Changing a helical minibinder against a SnoaL-like domain protein

The surface that the binder covers on this SnoaL-like domain protein consists mainly of the helix at the start of its chain, together with a little of the nearby helix and loops. Acidic, basic, small and hydrophobic side chains lie side by side there. The binder is a 70-residue miniprotein with three helices. Every structure and every effect on binding described here comes from computation, not from experiment.

Target sequence: MGNLEIRTALDRHWEFTGIDIDKSHEIYRDDVIVEFPQSGERISGKKNLYELRKHYPAKLGFKVLRTRGEGTLWVTEYIITYDGRPVNVACIMEFIDEKIAHETLYFGDPFEPPEWRSKWVEKPN

Starting binder sequence: SRRERIHALEERLVALKEELREKGRDSRELRARAIELIYDYFKSPITEESLAEFEREFAALVEEIERYLR

In silico complex, binder last:
């Protein structure tokens, strides 16, 4: 099973994320582990993941920036919005048998570009 | 190869999705149908016959999207 099949499954996952919770969770193994290194939390099992997301206490929006990967390791960069407030996310996904076995999520709040490096960068926002 | 032909069709779909977005004519229904078509195809054995059928179904969907864009 190759990169195209996994990429297609990921495209489907992101198309239905926030829209159809059943379809967006088909890509996960029943024994998936989802980790949030910044809070030190982990979710064990697809059932817990599904229930957490079903009961999320904010209106979520998703905008995928890009998905890259090969083999069993894939990374999606996206913007998640919490009641309209945007946060950058790096989502690291590891596959076993074409389903996600492990997902790691890093969240980053936007910040103003610092002036001290302005001469070396373009398009601050 | 058959996988390269499918990859080319996926790239064409990406370009059409961008055109829909740029024109303010984005349609979640059409995007979802396109994604499901490709996804469902990969769940079946890939043969010359099944690829030819996929290509016909894909072309029909692209034509529908292009009519929608008009």
């Amino acid at each position: 099973m190759g990169n195209l099949e996994i990429r297609t499954a990921l495209d489907r996952h992101w198309e239905f994320t926030g829209i159809d919770i059943d379809k967006s969770h088909e890509i996960y193994r029943d024994d998936v582990i989802v980790e949030f290194p910044q809070s030190g939390e982990r979710i064990s099992g697809k059932k817990n993941l599904y229930e957490l997301r079903k009961h999320y206490p904010a209106k979520l929006g998703f905008k995928v920036l890009r998905t890259r990967g090969e083999g069993t390791l894939w990374v999606t960069e996206y913007i998640i919005t919490y009641d309209g407030r945007p946060v950058n996310v790096a989502c690291i996904m590891e596959f076993i048998d074409e389903k996600i076995a492990h997902e790691t999520l890093y969240f980053g709040d936007p910040f103003e570009p610092p002036e001290w490096r302005s001469k070396w960068v373009e398009k601050p926002n | 190869s058959r996988r390269e032909r499918i990859h080319a069709l996926e790239e064409r779909l990406v370009a059409l999705k961008e055109e829909l977005r740029e024109k303010g004519r984005d349609s979640r229904e059409l995007r979802a149908r396109a994604i499901e078509l490709i996804y469902d195809y990969f769940k079946s054995p890939i043969t010359e016959e099944s690829l030819a059928e996929f290509e016909r179904e894909f072309a029909a969907l692209v034509e529908e999207i292009e009519r929608y864009l008009r």

Each step makes one or more changes to the parent, meaning the best design so far, and is compared with it. The starting design is the first parent. It has no reliably modelled position on the target, so what its residues touch is unknown.

Step 1. What happens with I38->H, which puts a polar ring in place of a branched hydrophobic side chain in the binder's second helix?

Result: Predicted affinity falls, and the change is dropped. Neither version can be placed on the target with confidence, so any preference for a hydrophobic residue here is only an inference.

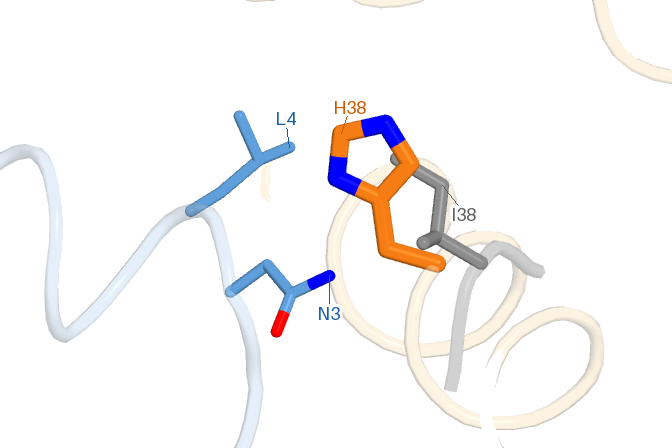
Binder change I38->H near target N3 and L4, with the old binder overlaid on the new pose, the old side chain in gray, the new one in orange and target residues in blue. These views use one predicted model apiece and draw its polar contacts as dashes; the description keeps to bonds found in a majority of the models.

Step 2. How does the starting design respond to A32->P + Y39->D, which brings a proline and an acid into the second helix?

Result: The variant is a poorer predicted binder, and the parent stays. Its placement is also uncertain. Proline tends to disrupt helices, and aspartate lacks tyrosine's broad ring, but this step cannot separate their effects.

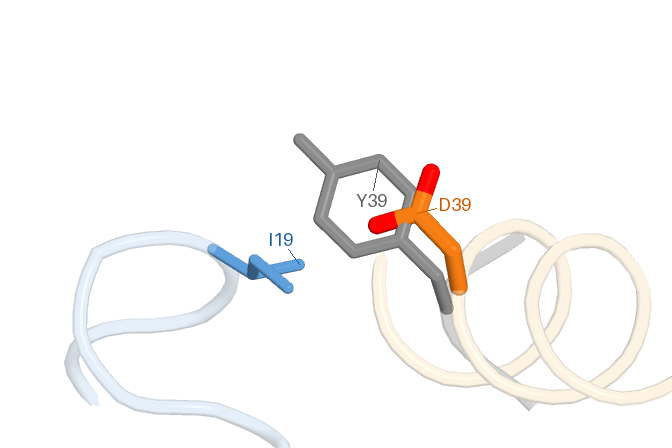
Binder change Y39->D beside target I19, with the old binder superimposed on the new pose.

Step 3. What about R28->Y, which trades a positive charge for an aromatic ring near the start of the second helix?

Result: Predicted binding is weaker, so the arginine remains. There are no dependable contacts for either residue to explain the difference.

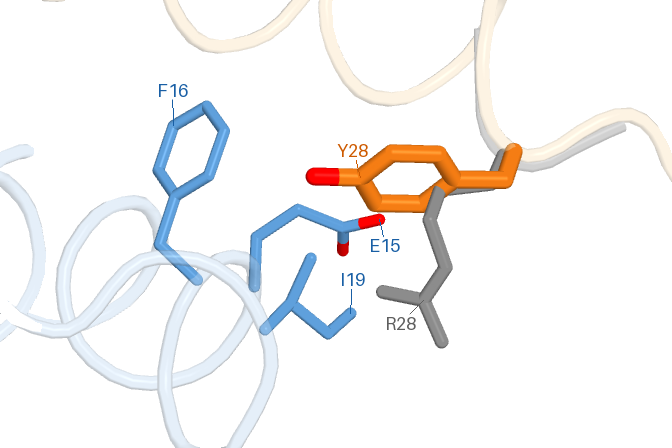
Binder change R28->Y with target E15, F16 and I19.

Step 4. What does R28->D + E36->Q do, reversing that same charge while neutralizing an acid farther along the helix?

Result: The modelled interaction gets weaker, and neither change is kept. The binder still has no clear position. Both variants lacking binder R28 fare worse, which may point to a use for the arginine, although the glutamine could also be responsible here.

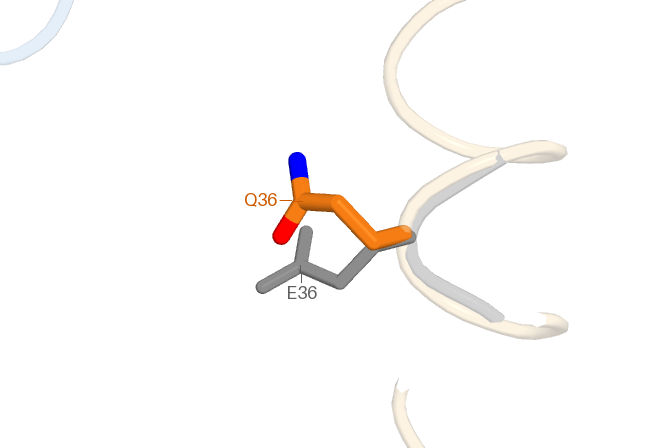
Binder change E36->Q, with the old binder overlaid on the new pose and no target residue near enough to draw.

Step 5. Does F42->W, an enlargement of the aromatic side chain late in the second helix, make a difference?

Result: Predicted affinity is about the same, and the parent keeps its phenylalanine. The bigger ring does not settle how the binder sits on the target.

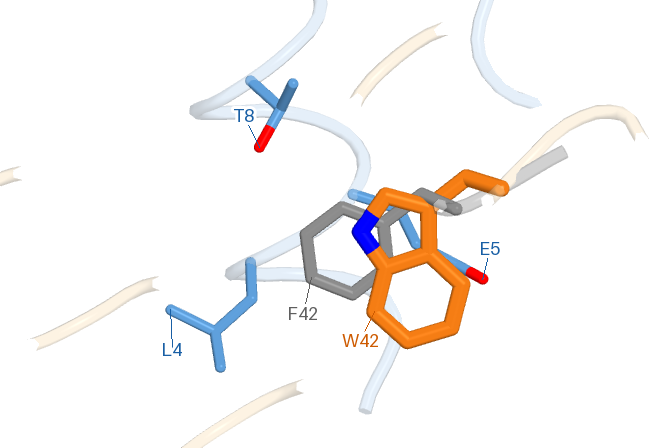
Binder change F42->W with target L4, E5 and T8.

Step 6. What is the effect of Y39->D alone, without the accompanying proline?

Result: Predicted affinity is lower, and the tyrosine stays. The pose is too uncertain to supply a reason, but this change is evidently unfavorable by itself, so proline need not account for the whole loss in step 2.

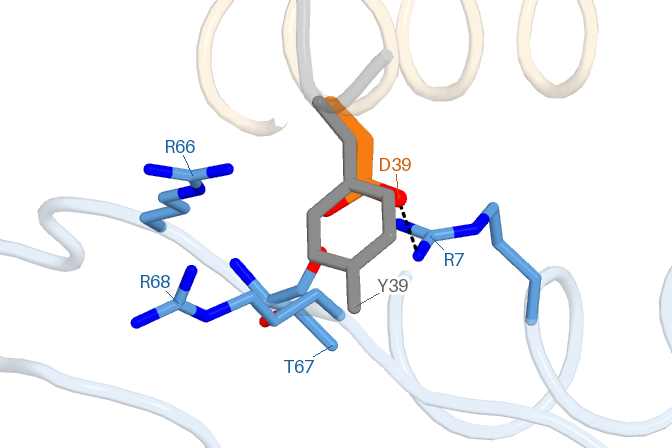
Binder change Y39->D with target R7, R66, T67 and R68, the old binder being superimposed on the new pose.

Step 7. How does E36->W fare, exchanging an acid in the middle of the second helix for a bulky ring?

Result: This is a poorer predicted binder and is set aside, again without a trustworthy pose. Both variants that remove binder E36 lose ground, suggesting that its negative charge may be useful.

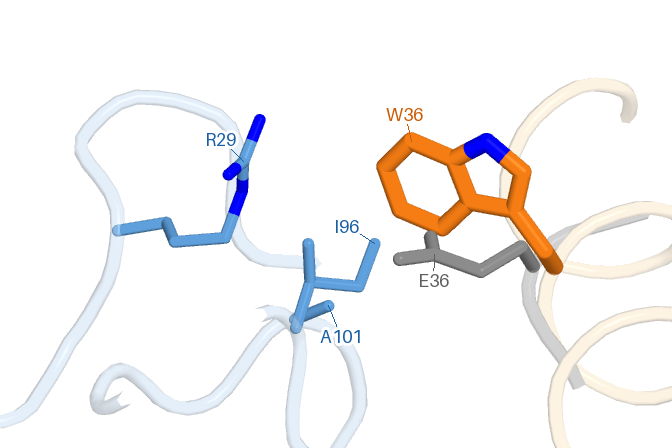
Binder change E36->W with target R29, I96 and A101, the old binder being overlaid on the new pose.

Step 8. What follows from K17->R, which keeps a positive charge in the first helix but alters its shape? The lysine's partners, if it has any, are unknown.

Result: Predicted affinity rises, and this variant becomes the parent. The binder now takes a well-defined position, with its R17 forming salt bridges to target D11 and E15. These acids lie one helical turn apart, and arginine's broad guanidinium group probably spans them more readily than lysine's compact amino group.

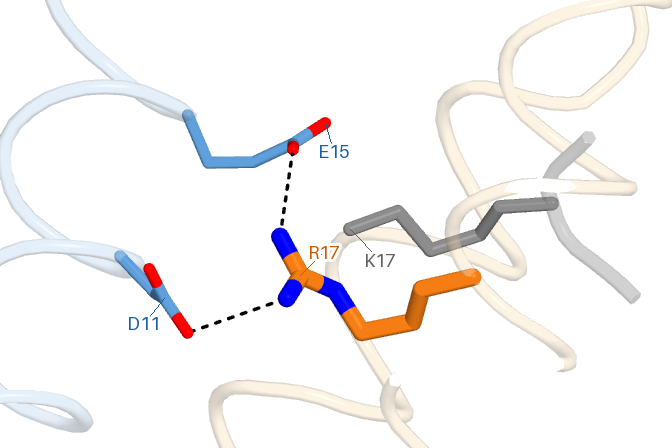
Binder change K17->R with target D11 and E15.

Step 9. Binder R31, in the second helix, makes a salt bridge with target E15. What happens with R31->V?

Result: Predicted binding is much weaker, and the change is rejected. The binder can no longer be placed reliably. Valine is short and uncharged, so losing the pairing with target E15 is a likely cause, and its modest tendency to form helices may add to the cost.

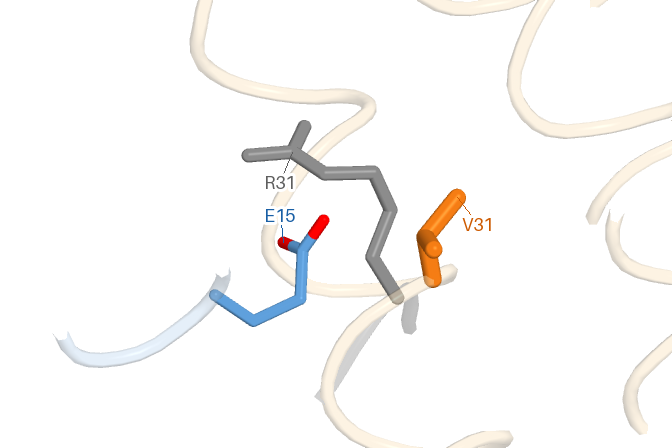
Binder change R31->V beside target E15.

Step 10. What comes of E10->I + R21->K in the first helix? In the parent, binder E10 rests against target L4 and lies near the similarly charged target D11, while binder R21 forms a salt bridge with target E15.

Result: Predicted affinity is much higher, and both changes pass into the new parent. Binder I10 only grazes target L4, and binder K21 has no lasting target contact. Elsewhere, binder A32 shifts from target F16 to E15, binder R17 loses its bridge to target E15, and binder R28 leaves target I19. With so little new contact, relief of the repulsion with target D11 is a plausible explanation, but neither change is tested alone and the gain belongs to the pair.

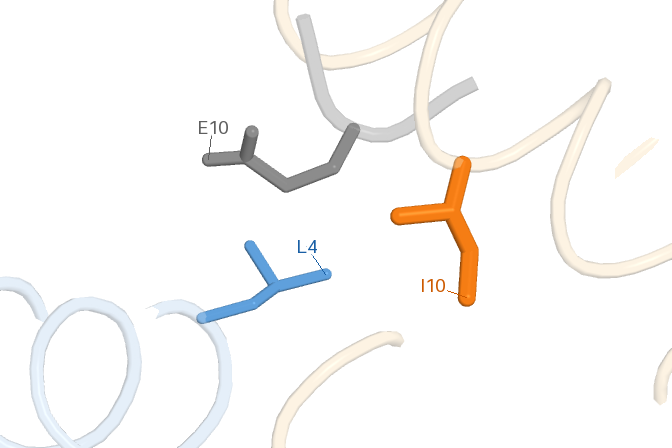
Binder change E10->I beside target L4.

Step 11. At the end of the second helix, binder K43 forms salt bridges with target E5 and E98. What does K43->R do?

Result: Predicted affinity holds roughly level, so the lysine stays. The arginine finds no consistent partner, and binder A32 loses contact with target E15. The lysine's bridges may contribute little, as is common for charge pairs exposed to water.

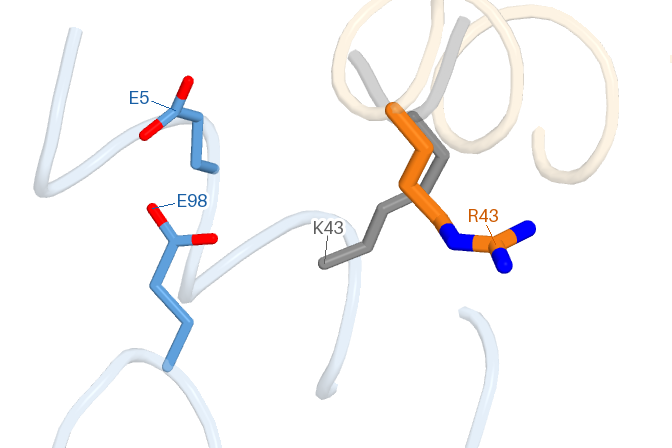
Binder change K43->R with target E5 and E98.

Step 12. In the second helix, binder I35 lies against target D11, R12 and E15, and binder I38 against target T8. How does I35->M + I38->F compare?

Result: The modelled interaction gets far weaker, and both isoleucines are retained. The variant has no dependable pose. A longer methionine and a larger phenylalanine may not fit where the helices meet closely, though either change could be the main cause.

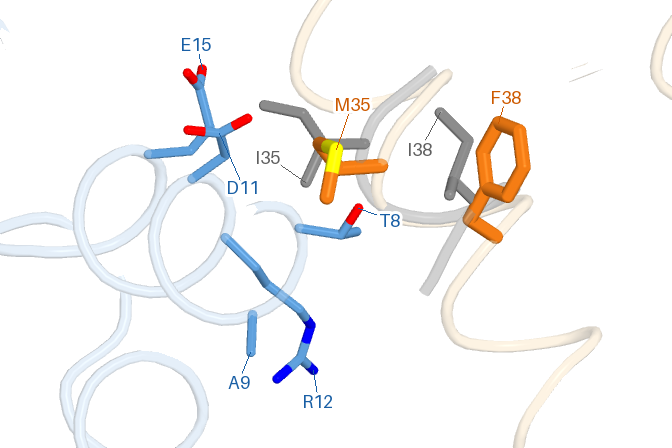
Binder changes I35->M + I38->F with target T8, A9, D11, R12 and E15, the variant being overlaid on the parent's pose.

Step 13. Binder V14, in the first helix, makes no sustained contact with the target. What is the effect of adding a carbon through V14->I?

Result: Predicted affinity rises sharply, making this the new parent. Binder I14 itself only brushes target L4. However, binder I35 and F42 now both press against target T8, and binder R17 regains its salt bridge with target E15, while binder A32 loses touch with that acid. The slightly larger side chain probably acts indirectly, adjusting how the binder's helices sit on the target.

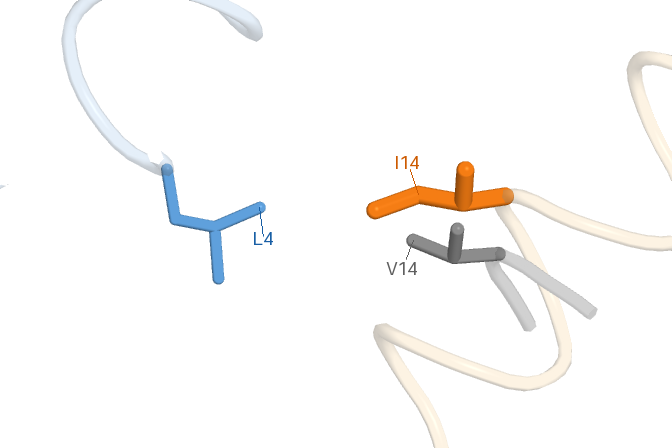
Binder change V14->I beside target L4.

Step 14. The ring of binder Y39, in the second helix, covers target T8, A9 and R12. What happens with Y39->V?

Result: The variant is a much poorer predicted binder and is discarded. Valine scarcely reaches target T8. Binder I35 also comes away from target T8, and binder E36 loses its packing against target R12 and F16. The first helix gains contacts, with binder I10, I14 and R17 meeting target L4, R7 and D11 respectively, but these do not compensate. Since aspartate is also unfavorable at this position, tyrosine's reach and flat surface seem to be what counts.

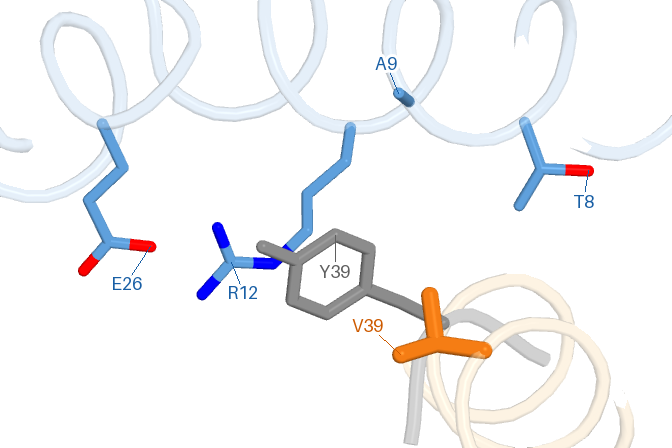
Binder change Y39->V with target T8, A9, R12 and E26.

Step 15. Binder H7 lies early in the first helix and has no regular target partner. How does making it acidic with H7->E affect the design?

Result: Predicted binding is essentially unchanged, and the parent stands. The glutamate does not engage the target either, which probably explains why the added charge is tolerated.

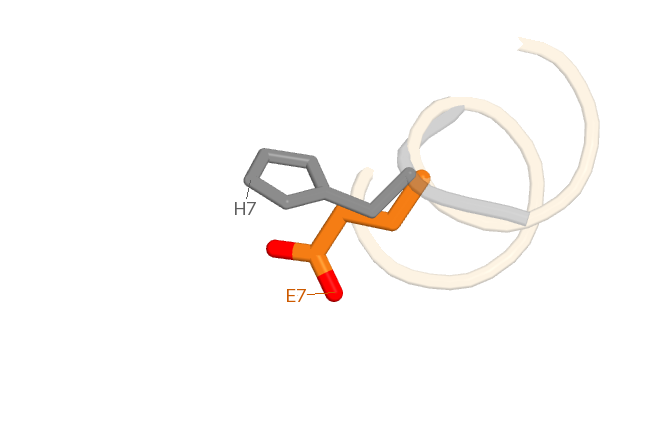
Binder change H7->E, with no target residue close enough to show.

Step 16. What about H7->E + E48->P, which also puts a proline near the start of the third helix? Neither original residue has a stable contact with the target.

Result: Predicted affinity stays about where it is, and the pair is not carried forward. Neither new residue gains a steady partner. Proline is often tolerated in the first turn of a helix, which may be why it brings no evident cost here.

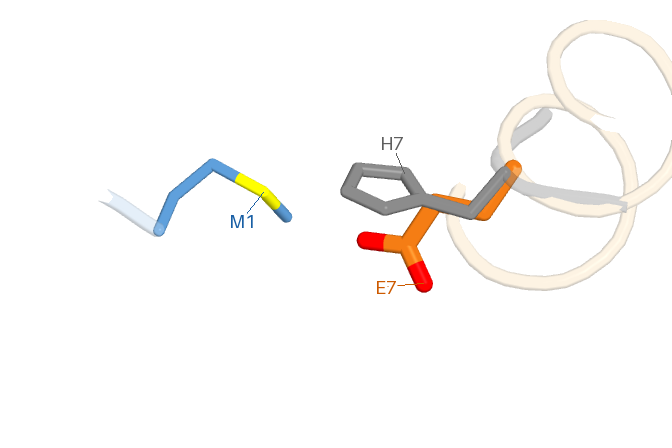
Binder change H7->E with target M1.

Step 17. Binder E64, late in the third helix, has no persistent contact with the target. What does trimming it with E64->A do?

Result: Predicted affinity falls steeply, and the glutamate stays. The alanine also remains clear of the target. Binder R17 gains a salt bridge with target D11, and binder K43 loses its bridge to target E98. These shifts do not explain so large a drop, especially as step 11 loses the same bridge without penalty. An effect on the binder's own fold or charge balance is possible.

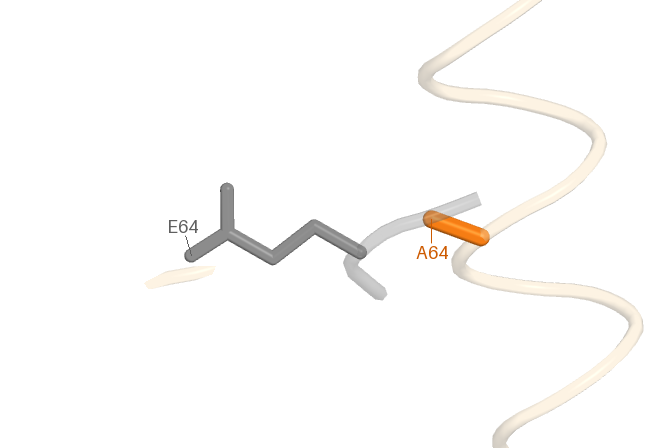
Binder change E64->A, with no target residue within drawing distance.

The best design overall is the parent made in step 13. It carries E10->I + V14->I + K17->R + R21->K, is a far better predicted binder than the starting design, and has a confidently modelled interface.

Final binder sequence: SRRERIHALIERLIALREELKEKGRDSRELRARAIELIYDYFKSPITEESLAEFEREFAALVEEIERYLR

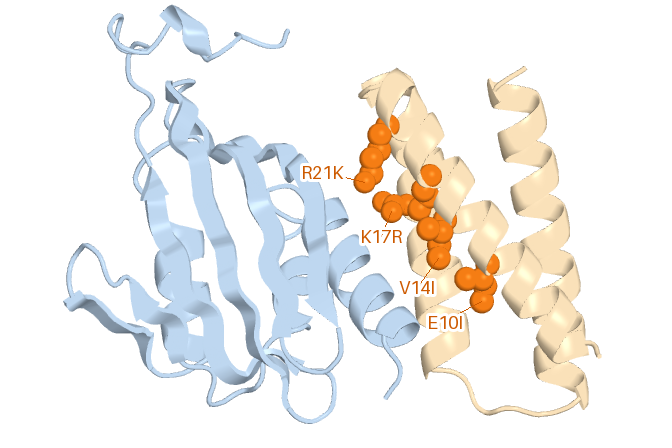
The whole final complex, with the target in pale blue, the binder in pale orange and the side chains that differ from the start as orange spheres.

What does this target want from a binder?

The predictions favor a hydrophobic strip on the binder's second helix, laid along the target's first helix. Binder I35, I38, Y39 and F42 all converge on target T8, with the tyrosine extending over target A9 and R12 and the phenylalanine over target L4 and E5. Among the residues tried, the preferred set is isoleucine at binder positions 35 and 38, tyrosine at 39 and an aromatic ring at 42. Farther along, the small binder A32 sits against target F16.

Around that strip, the predictions favor complementary charges: arginines at binder positions 17 and 31 for target E15, and glutamate at 36 for target R12 and K23. Binder K43 pairs with target E98, though that bridge appears dispensable. Near target L4, isoleucine is favored at binder position 14, as is isoleucine at 10 when accompanied by lysine at 21.

The predictions argue against shrinking binder Y39, replacing binder R31 with a short neutral residue, or putting longer side chains at 35 and 38 together. An acid facing target D11 is probably also best avoided. Finally, they favor keeping binder E64, which shows that a residue with no target contact is not necessarily free to change.